# Substitutions in a minibinder against a hemerythrin-like protein

The target was a hemerythrin-like domain-containing protein from Eubacteriales Family XII. Incertae Sedis.

Target sequence: MHIYKWDESLKTDHANVDNDNHTIVKTAQTLSNLILRNDDHNKIIEAAKSLENVIFAHFELEEMMQLYSNFNNYNEHKRQHARLLKEFTRLINRIVSDPESKAHASELDRLIEQTYFDHIRKHDTEAAKYILQRDYYHN

Starting binder sequence: QSFYQKVKQAGQEIAQNLVDKLKASGEEEMVETKTVILKDDKGQPVKIEITLRTRKVGDSIPAQVRYRLLPQ

Predicted starting complex, target first:
């Protein structure tokens, strides 16, 4: 059972960005649940690498779209992505190394609720508005 | 289909093809780089380099995708 869920405060007005962020949250919740029930260790490792890849793909695509649209805070947003990805990768490596530790579920939930949601609200919202204003197709 | 979705779908299609190739091979990992040209909603062609990396992890073959905007 998670202490957080997807809600309206995470919407950026860009439907594709919202869908990708929602997928990341759902993927993280799936991983957290597998860890908490001490599911098959290969399934936990697979879900952890899947989460890492979904996050990486989203950041890569969003950054490319920002560059294409000449987003004026592109460099700062890229730095925030790099910091987030580093935190996720460190946790993913710990999960892969010790999939039976239930403490990782709490660490993941904290990272999503406190750090990733904050990034969405502060940085993705700004970037989405800029993309929409620069005559960039998103619908 | 928006330009965002076109790029994402191209990456997903290339990733699935690479996963299928890896399953059919004796290799543990594969990397493939493709250049695609996709039209934005104004009909302008945009060149994008898509790099896919995939590696066997347990019973799955996750893929990592990178998108790079090429000079037009």
């Amino acid at each position: 059972m998670h202490i957080y869920k997807w809600d309206e405060s995470l919407k950026t007005d860009h439907a594709n960005v919202d869908n990708d962020n929602h997928t990341i949250v759902k993927t993280a919740q799936t991983l957290s649940n597998l860890i908490l029930r001490n599911d098959d260790h290969n399934k936990i490792i697979e879900a952890a690498k899947s989460l890492e890849n979904v996050i990486f793909a989203h950041f890569e695509l969003e950054e490319m779209m920002q560059l294409y649209s000449n987003f004026n805070n592109y460099n700062e947003h890229k730095r925030q992505h790099a910091r987030l990805l580093k935190e996720f990768t460190r946790l993913i490596n710990r999960i892969v190394s010790d999939p039976e530790s239930k403490a990782h579920a709490s660490e993941l939930d904290r990272l999503i609720e406190q750090t990733y949601f904050d990034h969405i609200r502060k940085h993705d919202t700004e970037a989405a508005k800029y993309i929409l204003q620069r005559d960039y197709y998103h619908n | 289909q928006s330009f965002y979705q076109k790029v994402k779908q191209a990456g997903q299609e290339i990733a699935q093809n690479l996963v299928d190739k890896l399953k059919a091979s004796g290799e543990e990992e594969m990397v493939e780089t493709k250049t695609v040209i996709l039209k934005d909603d104004k009909g302008q062609p945009v060149k994008i380099e898509i790099t896919l990396r995939t590696r066997k992890v347990g019973d799955s073959i996750p893929a990592q995708v990178r998108y790079r905007l090429l000079p037009q």

All structures and binding effects described here were computed, not measured.

## 1. Positions 59 and 64

The starting binder served as the template, the best design so far. The first mutant changed D to K at position 59 and Q to L at position 64. D59 had made a backbone hydrogen bond with target E46, despite their like charges, and Q64 had rested on target F56.

Predicted engagement was comparable, so the template stayed. K59 kept the backbone bond, and L64 touched target N53 and F56, while binder A63 lost its backbone bond to N53. Reversing the charge beside E46 brought no evident benefit in this pairing.

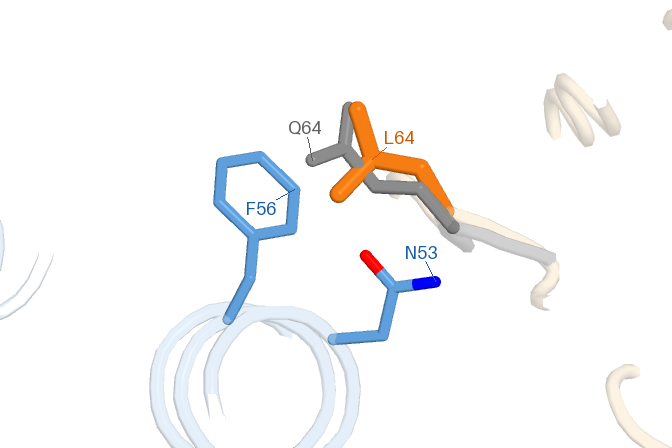
Q to L at position 64 beside target N53 and F56, with the old side chain gray, the new one orange and target residues blue. Throughout, dashed lines are the polar contacts of just the one model drawn; a bond that most other predictions lack is treated as absent in the text.

## 2. Positions 59 and 68

This mutant carried D to E at position 59, beside target E46, and R to E at position 68, which had only grazed target M64.

Given these substitutions, the model expected unaltered binding, and neither was kept. E59 preserved the backbone bond, which needs no particular side chain, and E68 remained peripheral.

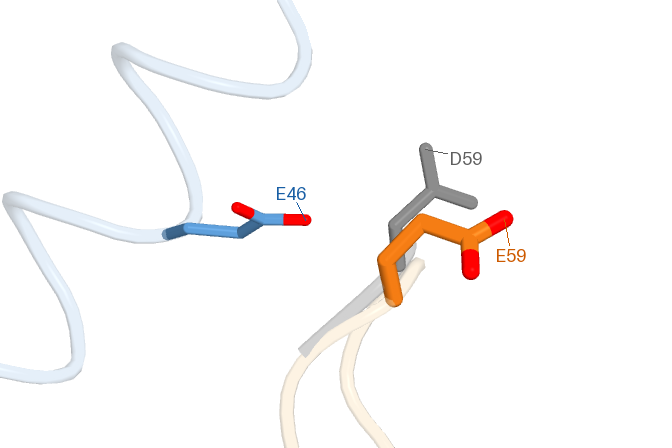
D to E at position 59, with target E46.

## 3. Positions 4 and 46

The substitutions were Y to F at position 4 and V to I at position 46. Y4, in the binder's helix, had nestled among target H14, N16, V17, D20, L61 and M65 and hydrogen-bonded to D20. V46 had touched target Y68.

Predicted affinity turned out lower, and the template remained. F4 and I46 kept the same neighbors, but phenylalanine lacks the hydroxyl that bonded to D20. That loss was a plausible cause, although binder V57, D59 and A63 also lost contacts.

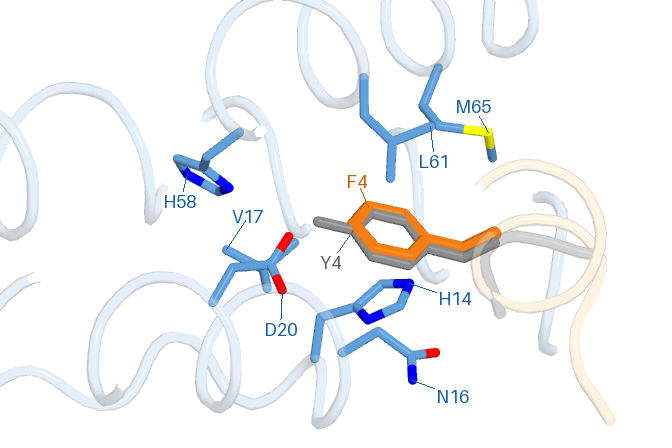
Y to F at position 4, among target H14, N16, V17, D20, H58, L61 and M65.

## 4. Positions 4 and 48

Here Y to M at position 4 replaced the ring beside target D20, and I to L at position 48 altered a contact with target M64.

Modelled engagement fell, and the mutant was discarded. L48 still met M64, but M4 reached only target N16, L61 and M65. A flexible, nonpolar chain probably could not replace both the ring and its hydrogen bond.

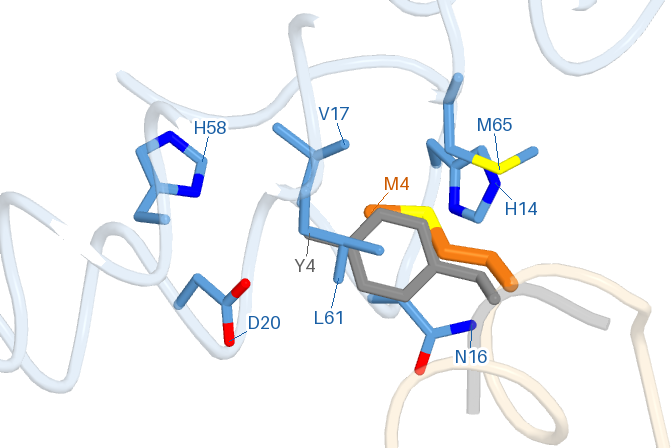
Y to M at position 4, among target H14, N16, V17, D20, H58, L61 and M65.

## 5. Positions 8, 63 and 68

This mutant combined K to N at position 8, A to N at position 63 and R to I at position 68. K8 had formed a salt bridge with target D20 and lain against L61. A63 had bonded through its backbone to target N53, and R68 had skimmed target M64.

The model expected diminished binding, so the template stood. N8 kept L61 but lost the salt bridge, N63 hardly reached N53, and I68 had no stable partner. The missing polar interactions likely mattered.

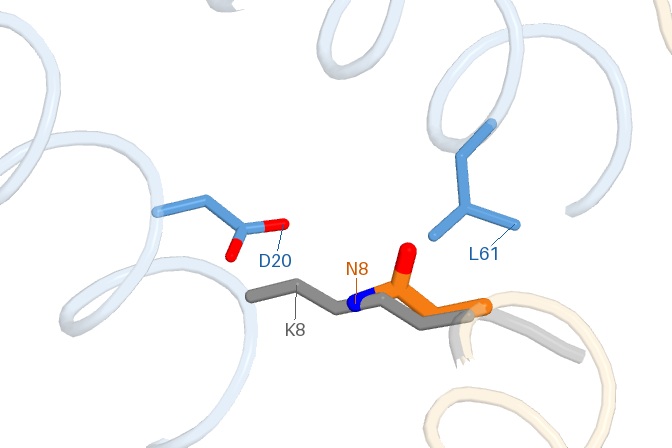
K to N at position 8, with target D20 and L61.

## 6. Positions 4 and 41

Y to L at position 4 accompanied D to M at position 41. Y4 had bonded to target D20, whereas loop residue D41 had only brushed target H138 and N139.

Predicted affinity was far lower, and both were dropped. The model could not place this binder reliably, leaving no contacts to interpret. Earlier results cast suspicion on losing tyrosine.

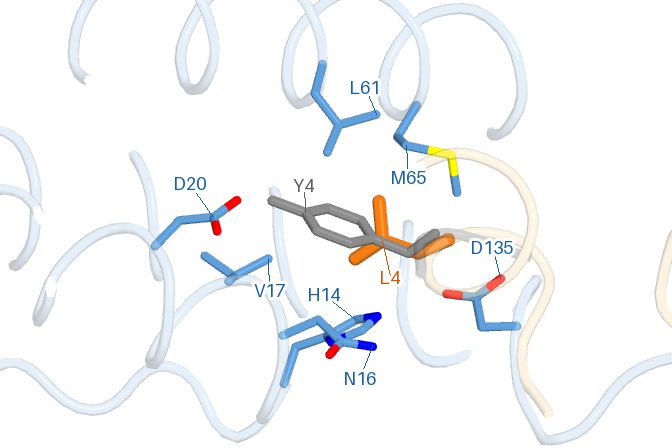
Y to L at position 4, with target H14, N16, V17, D20, L61, M65 and D135.

## 7. Positions 4 and 42

The substitutions were Y to G at position 4, removing the side chain beside target D20, and K to Y at position 42, which had lightly touched target D135.

Computed engagement was reduced, and the template was retained. Y42 hydrogen-bonded to the backbone of target R134, D135, Y137 and H138, but G4 made little contact, and binder S2 and Q5 lost their bonds to target N16. New bonds near the target's C-terminus apparently could not compensate.

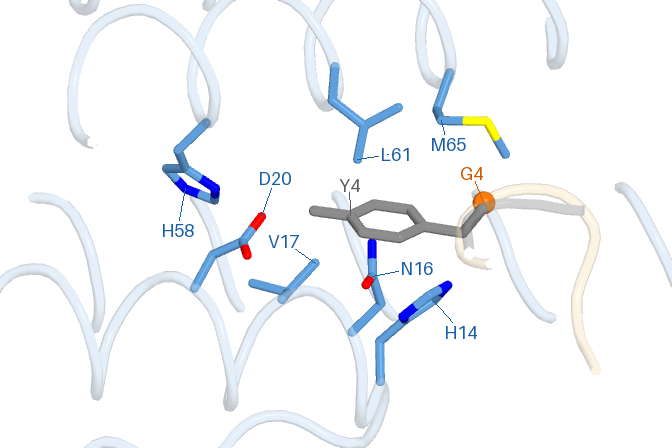
Y to G at position 4, among target H14, N16, V17, D20, H58, L61 and M65.

## 8. Positions 40 and 64

This mutant paired D to Y at position 40 with Q to L at position 64. D40 had hydrogen-bonded to target Y68, and Q64 had touched target F56.

The model expected weaker binding, so neither was adopted. L64 kept F56, but Y40 found no lasting partner. Binder S2 and F3 gained bonds to target D135, while Q5 left target N16. Since L64 had appeared in the neutral first mutant, losing D40 was the likelier cause.

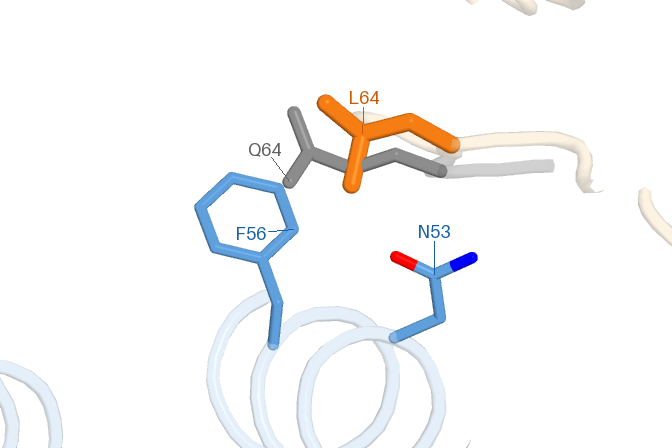
Q to L at position 64, with target N53 and F56.

## 9. Positions 4 and 41

Y to N at position 4 was combined with D to Y at position 41. The old residues had sat against target D20 and L61, and loosely beside target H138 and N139, respectively.

Predicted affinity dropped sharply, and the template stayed. No trustworthy binding arrangement emerged. Asparagine can hydrogen-bond but probably lacked tyrosine's reach and surface, though Y41 may have contributed.

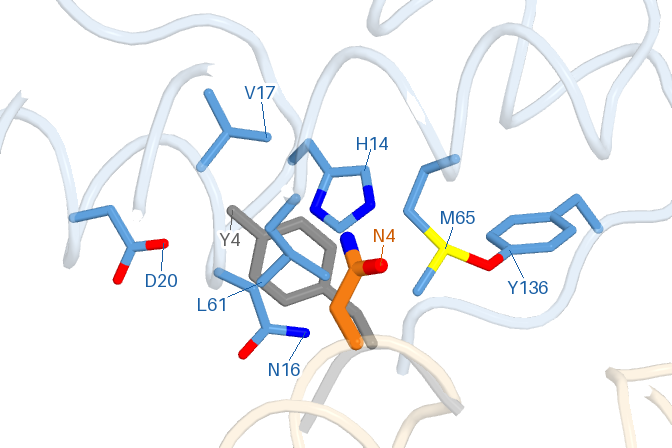
Y to N at position 4, overlaid on the template's pose, with target H14, N16, V17, D20, L61, M65 and Y136.

## 10. Positions 3, 4 and 64

This mutant carried F to Q at position 3, Y to M at position 4 and Q to E at position 64. F3 had lain against target M65 and Y68, Y4 had bonded to target D20, and Q64 had met target F56.

Modelled engagement was greatly reduced, and the mutant was set aside. The binder shifted, with Q3 barely reaching Y68, M4 lacking the D20 bond and E64 touching target N53 instead of F56. Removing adjacent aromatic rings likely loosened the helix's hold.

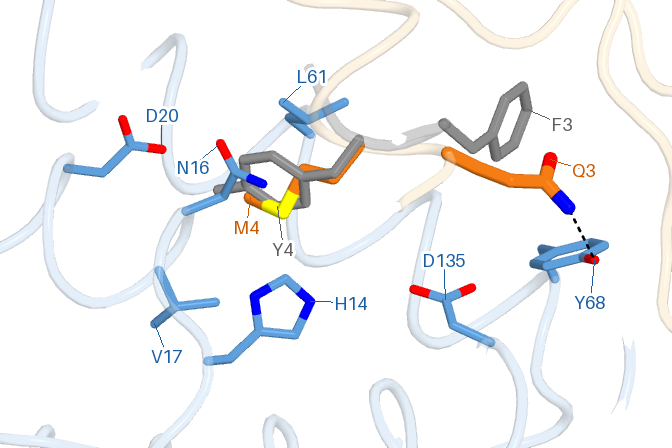
Y to M at position 4 and F to Q at position 3, with target H14, N16, V17, D20, L61, Y68 and D135.

## 11. Positions 59 and 65

The substitutions were D to N at position 59, beside target E46, and V to I at position 65, which had rested on target A57.

The model expected improved binding, and this mutant became the template. N59 kept the backbone bond without the like charge, while I65 only grazed target F56, A57 and E60. Less repulsion may have helped, but K59 had also removed that charge without a gain, so the contacts did not fully explain the result.

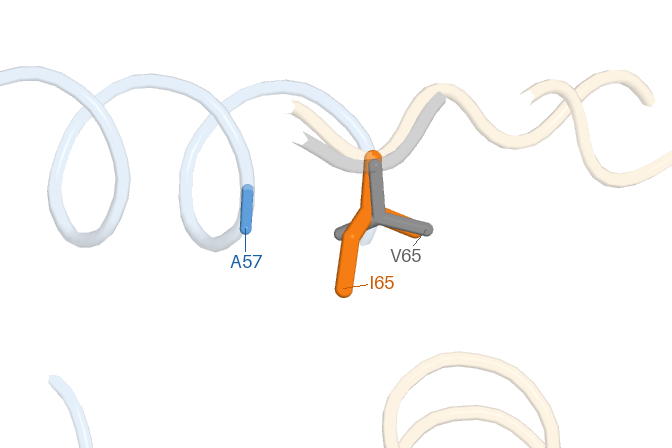
V to I at position 65, with target A57.

## 12. Positions 7 and 57

V to M at position 7 came with V to P at position 57. V7 had touched target L61 and M64, and V57 had touched target K49.

Predicted affinity turned out much lower, so neither was kept. M7 retained its partners, but P57 had none, and binder I48, R66 and Y67 lost contacts. Proline, lacking a backbone NH, may have disturbed its strand, or the longer methionine may have crowded the interface.

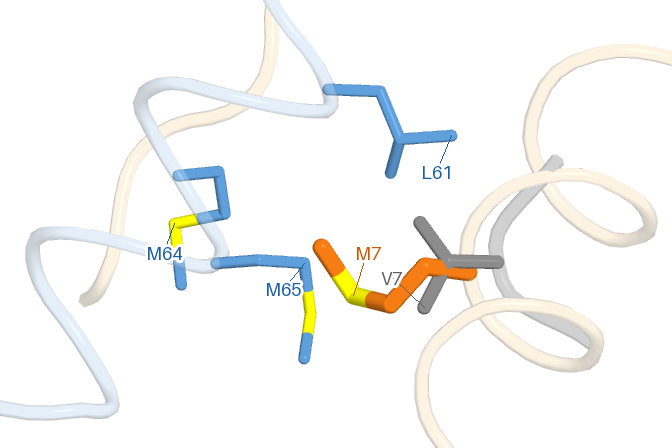
V to M at position 7, with target L61, M64 and M65.

## 13. Positions 55 and 62

This mutant changed R to E at position 55 and P to L at position 62. R55 had placed a positive charge near target K49, and P62 had skimmed target K49 and N53.

Predicted engagement improved, making this the new template. E55 scarcely touched K49, L62 settled against it, and binder S60 gained a hydrogen bond to target E46. Relieving repulsion and covering lysine's hydrocarbon stem could both have helped.

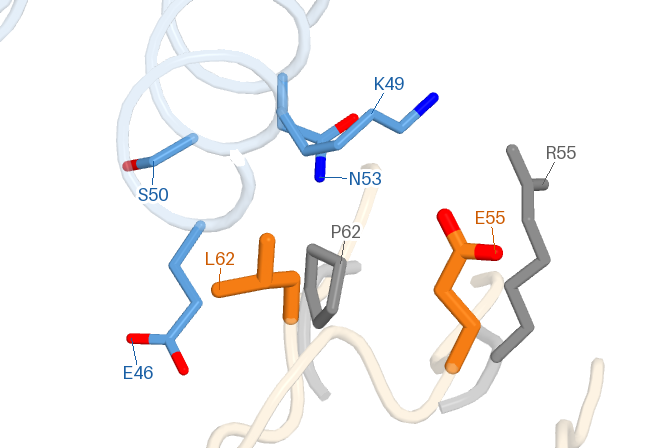
P to L at position 62 and R to E at position 55, with target E46, K49, S50 and N53.

## 14. Positions 19, 58 and 64

The substitutions were V to K at position 19, G to V at position 58 and Q to R at position 64. V19 had had no steady target partner, G58 had brushed target N42 and E46, and Q64 had touched target F56.

The model expected stronger binding, and all three entered the template. V58 lay against target N42, I45 and E46. R64 kept F56 while adding a salt bridge to target E52 and a hydrogen bond to N53. K19 stayed out of contact, so V58 and R64 were the likelier contributors, despite some losses nearby.

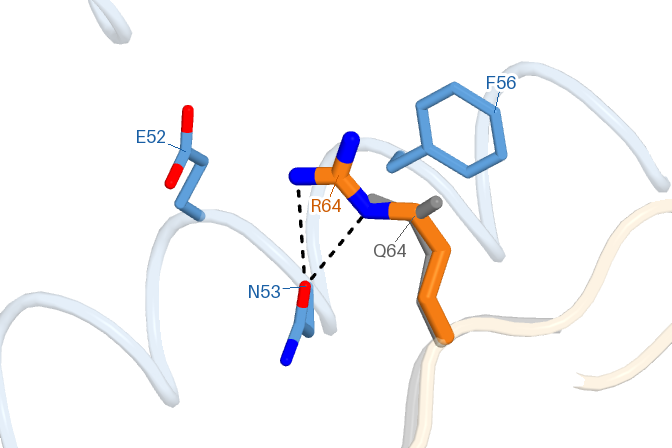
Q to R at position 64, with target E52, N53 and F56.

## 15. Positions 48, 57 and 62

This mutant combined I to A at position 48, V to H at position 57 and L to D at position 62. I48 had touched target M64, V57 target E46 and K49, and L62 target K49 and S50.

Predicted affinity was about the same, and the template stood. A48 still met M64, H57 kept E46, and D62 kept S50 and bonded to target N53. Binder V58 and N59 gained bonds to E46, perhaps offsetting lost packing around target I45 and K49.

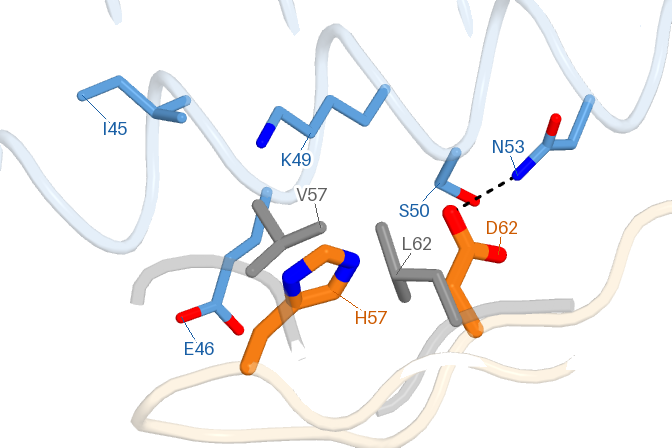
L to D at position 62 and V to H at position 57, with target I45, E46, K49, S50 and N53.

## 16. Positions 40 and 58

D to Y at position 40 was paired with V to Y at position 58. D40 had bonded to target Y68, and V58 had fitted against target N42, I45 and E46.

Modelled engagement fell steeply, and both were dropped. The binder could not be placed with confidence. Y40 had already featured in a weaker mutant, and Y58 may have been too bulky.

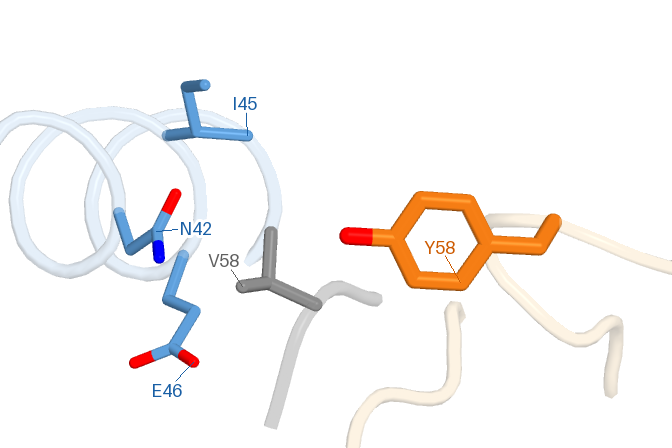
V to Y at position 58, overlaid on the template's pose, with target N42, I45 and E46.

## 17. Positions 62, 63 and 64

The substitutions were L to Y at position 62, A to L at position 63 and R to M at position 64. L62 had touched target K49 and S50, A63 had grazed target N53, and R64 had engaged target E52, N53 and F56.

The model expected diminished binding, so the template remained. Y62 bonded to E52, L63 stayed marginal, and M64 of the binder kept only F56. Tyrosine's bond probably could not replace arginine's polar interactions.

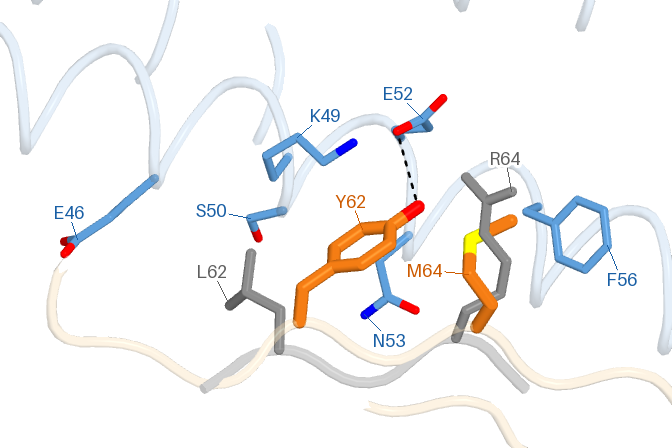
L to Y at position 62 and R to M at position 64, with target E46, K49, S50, E52, N53 and F56.

## 18. Positions 48 and 59

This mutant carried I to H at position 48, against target M64, and N to M at position 59, whose backbone had bonded to target E46.

Predicted affinity was far lower, and neither was kept. H48 still touched M64. M59 lay against target N42, K43 and E46 without the backbone bond, and binder V57 and V58 lost packing. A rearranged loop, or a polar ring against methionine, could have been responsible.

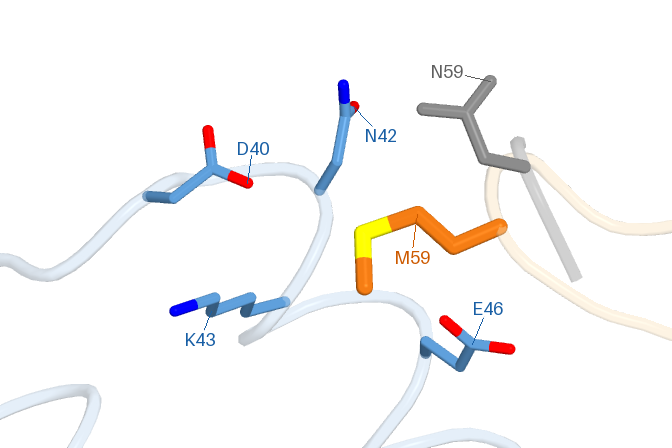
N to M at position 59, with target D40, N42, K43 and E46.

## What the predictions favor

The best design was mutant 14, with a confidently modelled interface and predicted binding far better than the starting binder's. It carried K19, E55, V58, N59, L62, R64 and I65.

Final binder sequence: QSFYQKVKQAGQEIAQNLKDKLKASGEEEMVETKTVILKDDKGQPVKIEITLRTEKVVNSILARIRYRLLPQ

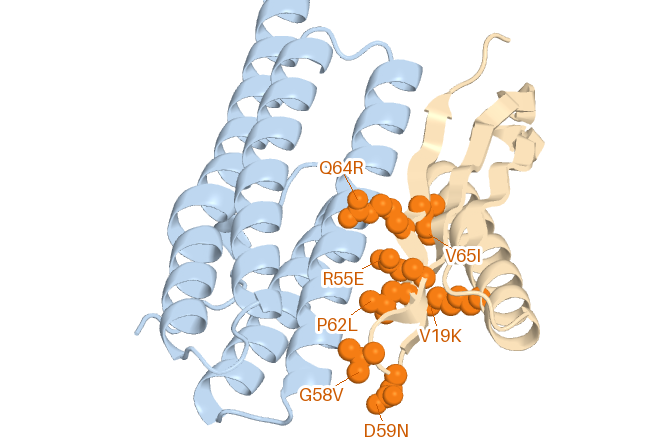
The final complex, with the target pale blue, the binder pale orange and the substituted side chains as orange spheres.

On the binder's helix, the predictions favored tyrosine at position 4, whose ring met target V17, L61 and M65 and whose hydroxyl could bond to D20. Every mutant replacing it fared worse, although each carried other substitutions. Around it, the best design kept aromatic F3, compact V7 and positive K8, which also paired with target D20.

On the strands, they favored D40 bonding to target Y68, nonpolar contacts with target M64, and arginine at position 64, which reached target E52, N53 and F56. Binder R66 and Y67 held the neighboring patch around target E60. Near target E46 and K49, the preferred combination was compact, nonpolar V58, neutral N59 with its backbone bond, and no positive charge at position 55, while position 62 appeared to accept leucine or aspartate.

Choices to avoid, all inferred from combined substitutions, were losing Y4 or K8, tyrosine at position 40 or 58, M7 together with P57, and H48 together with M59.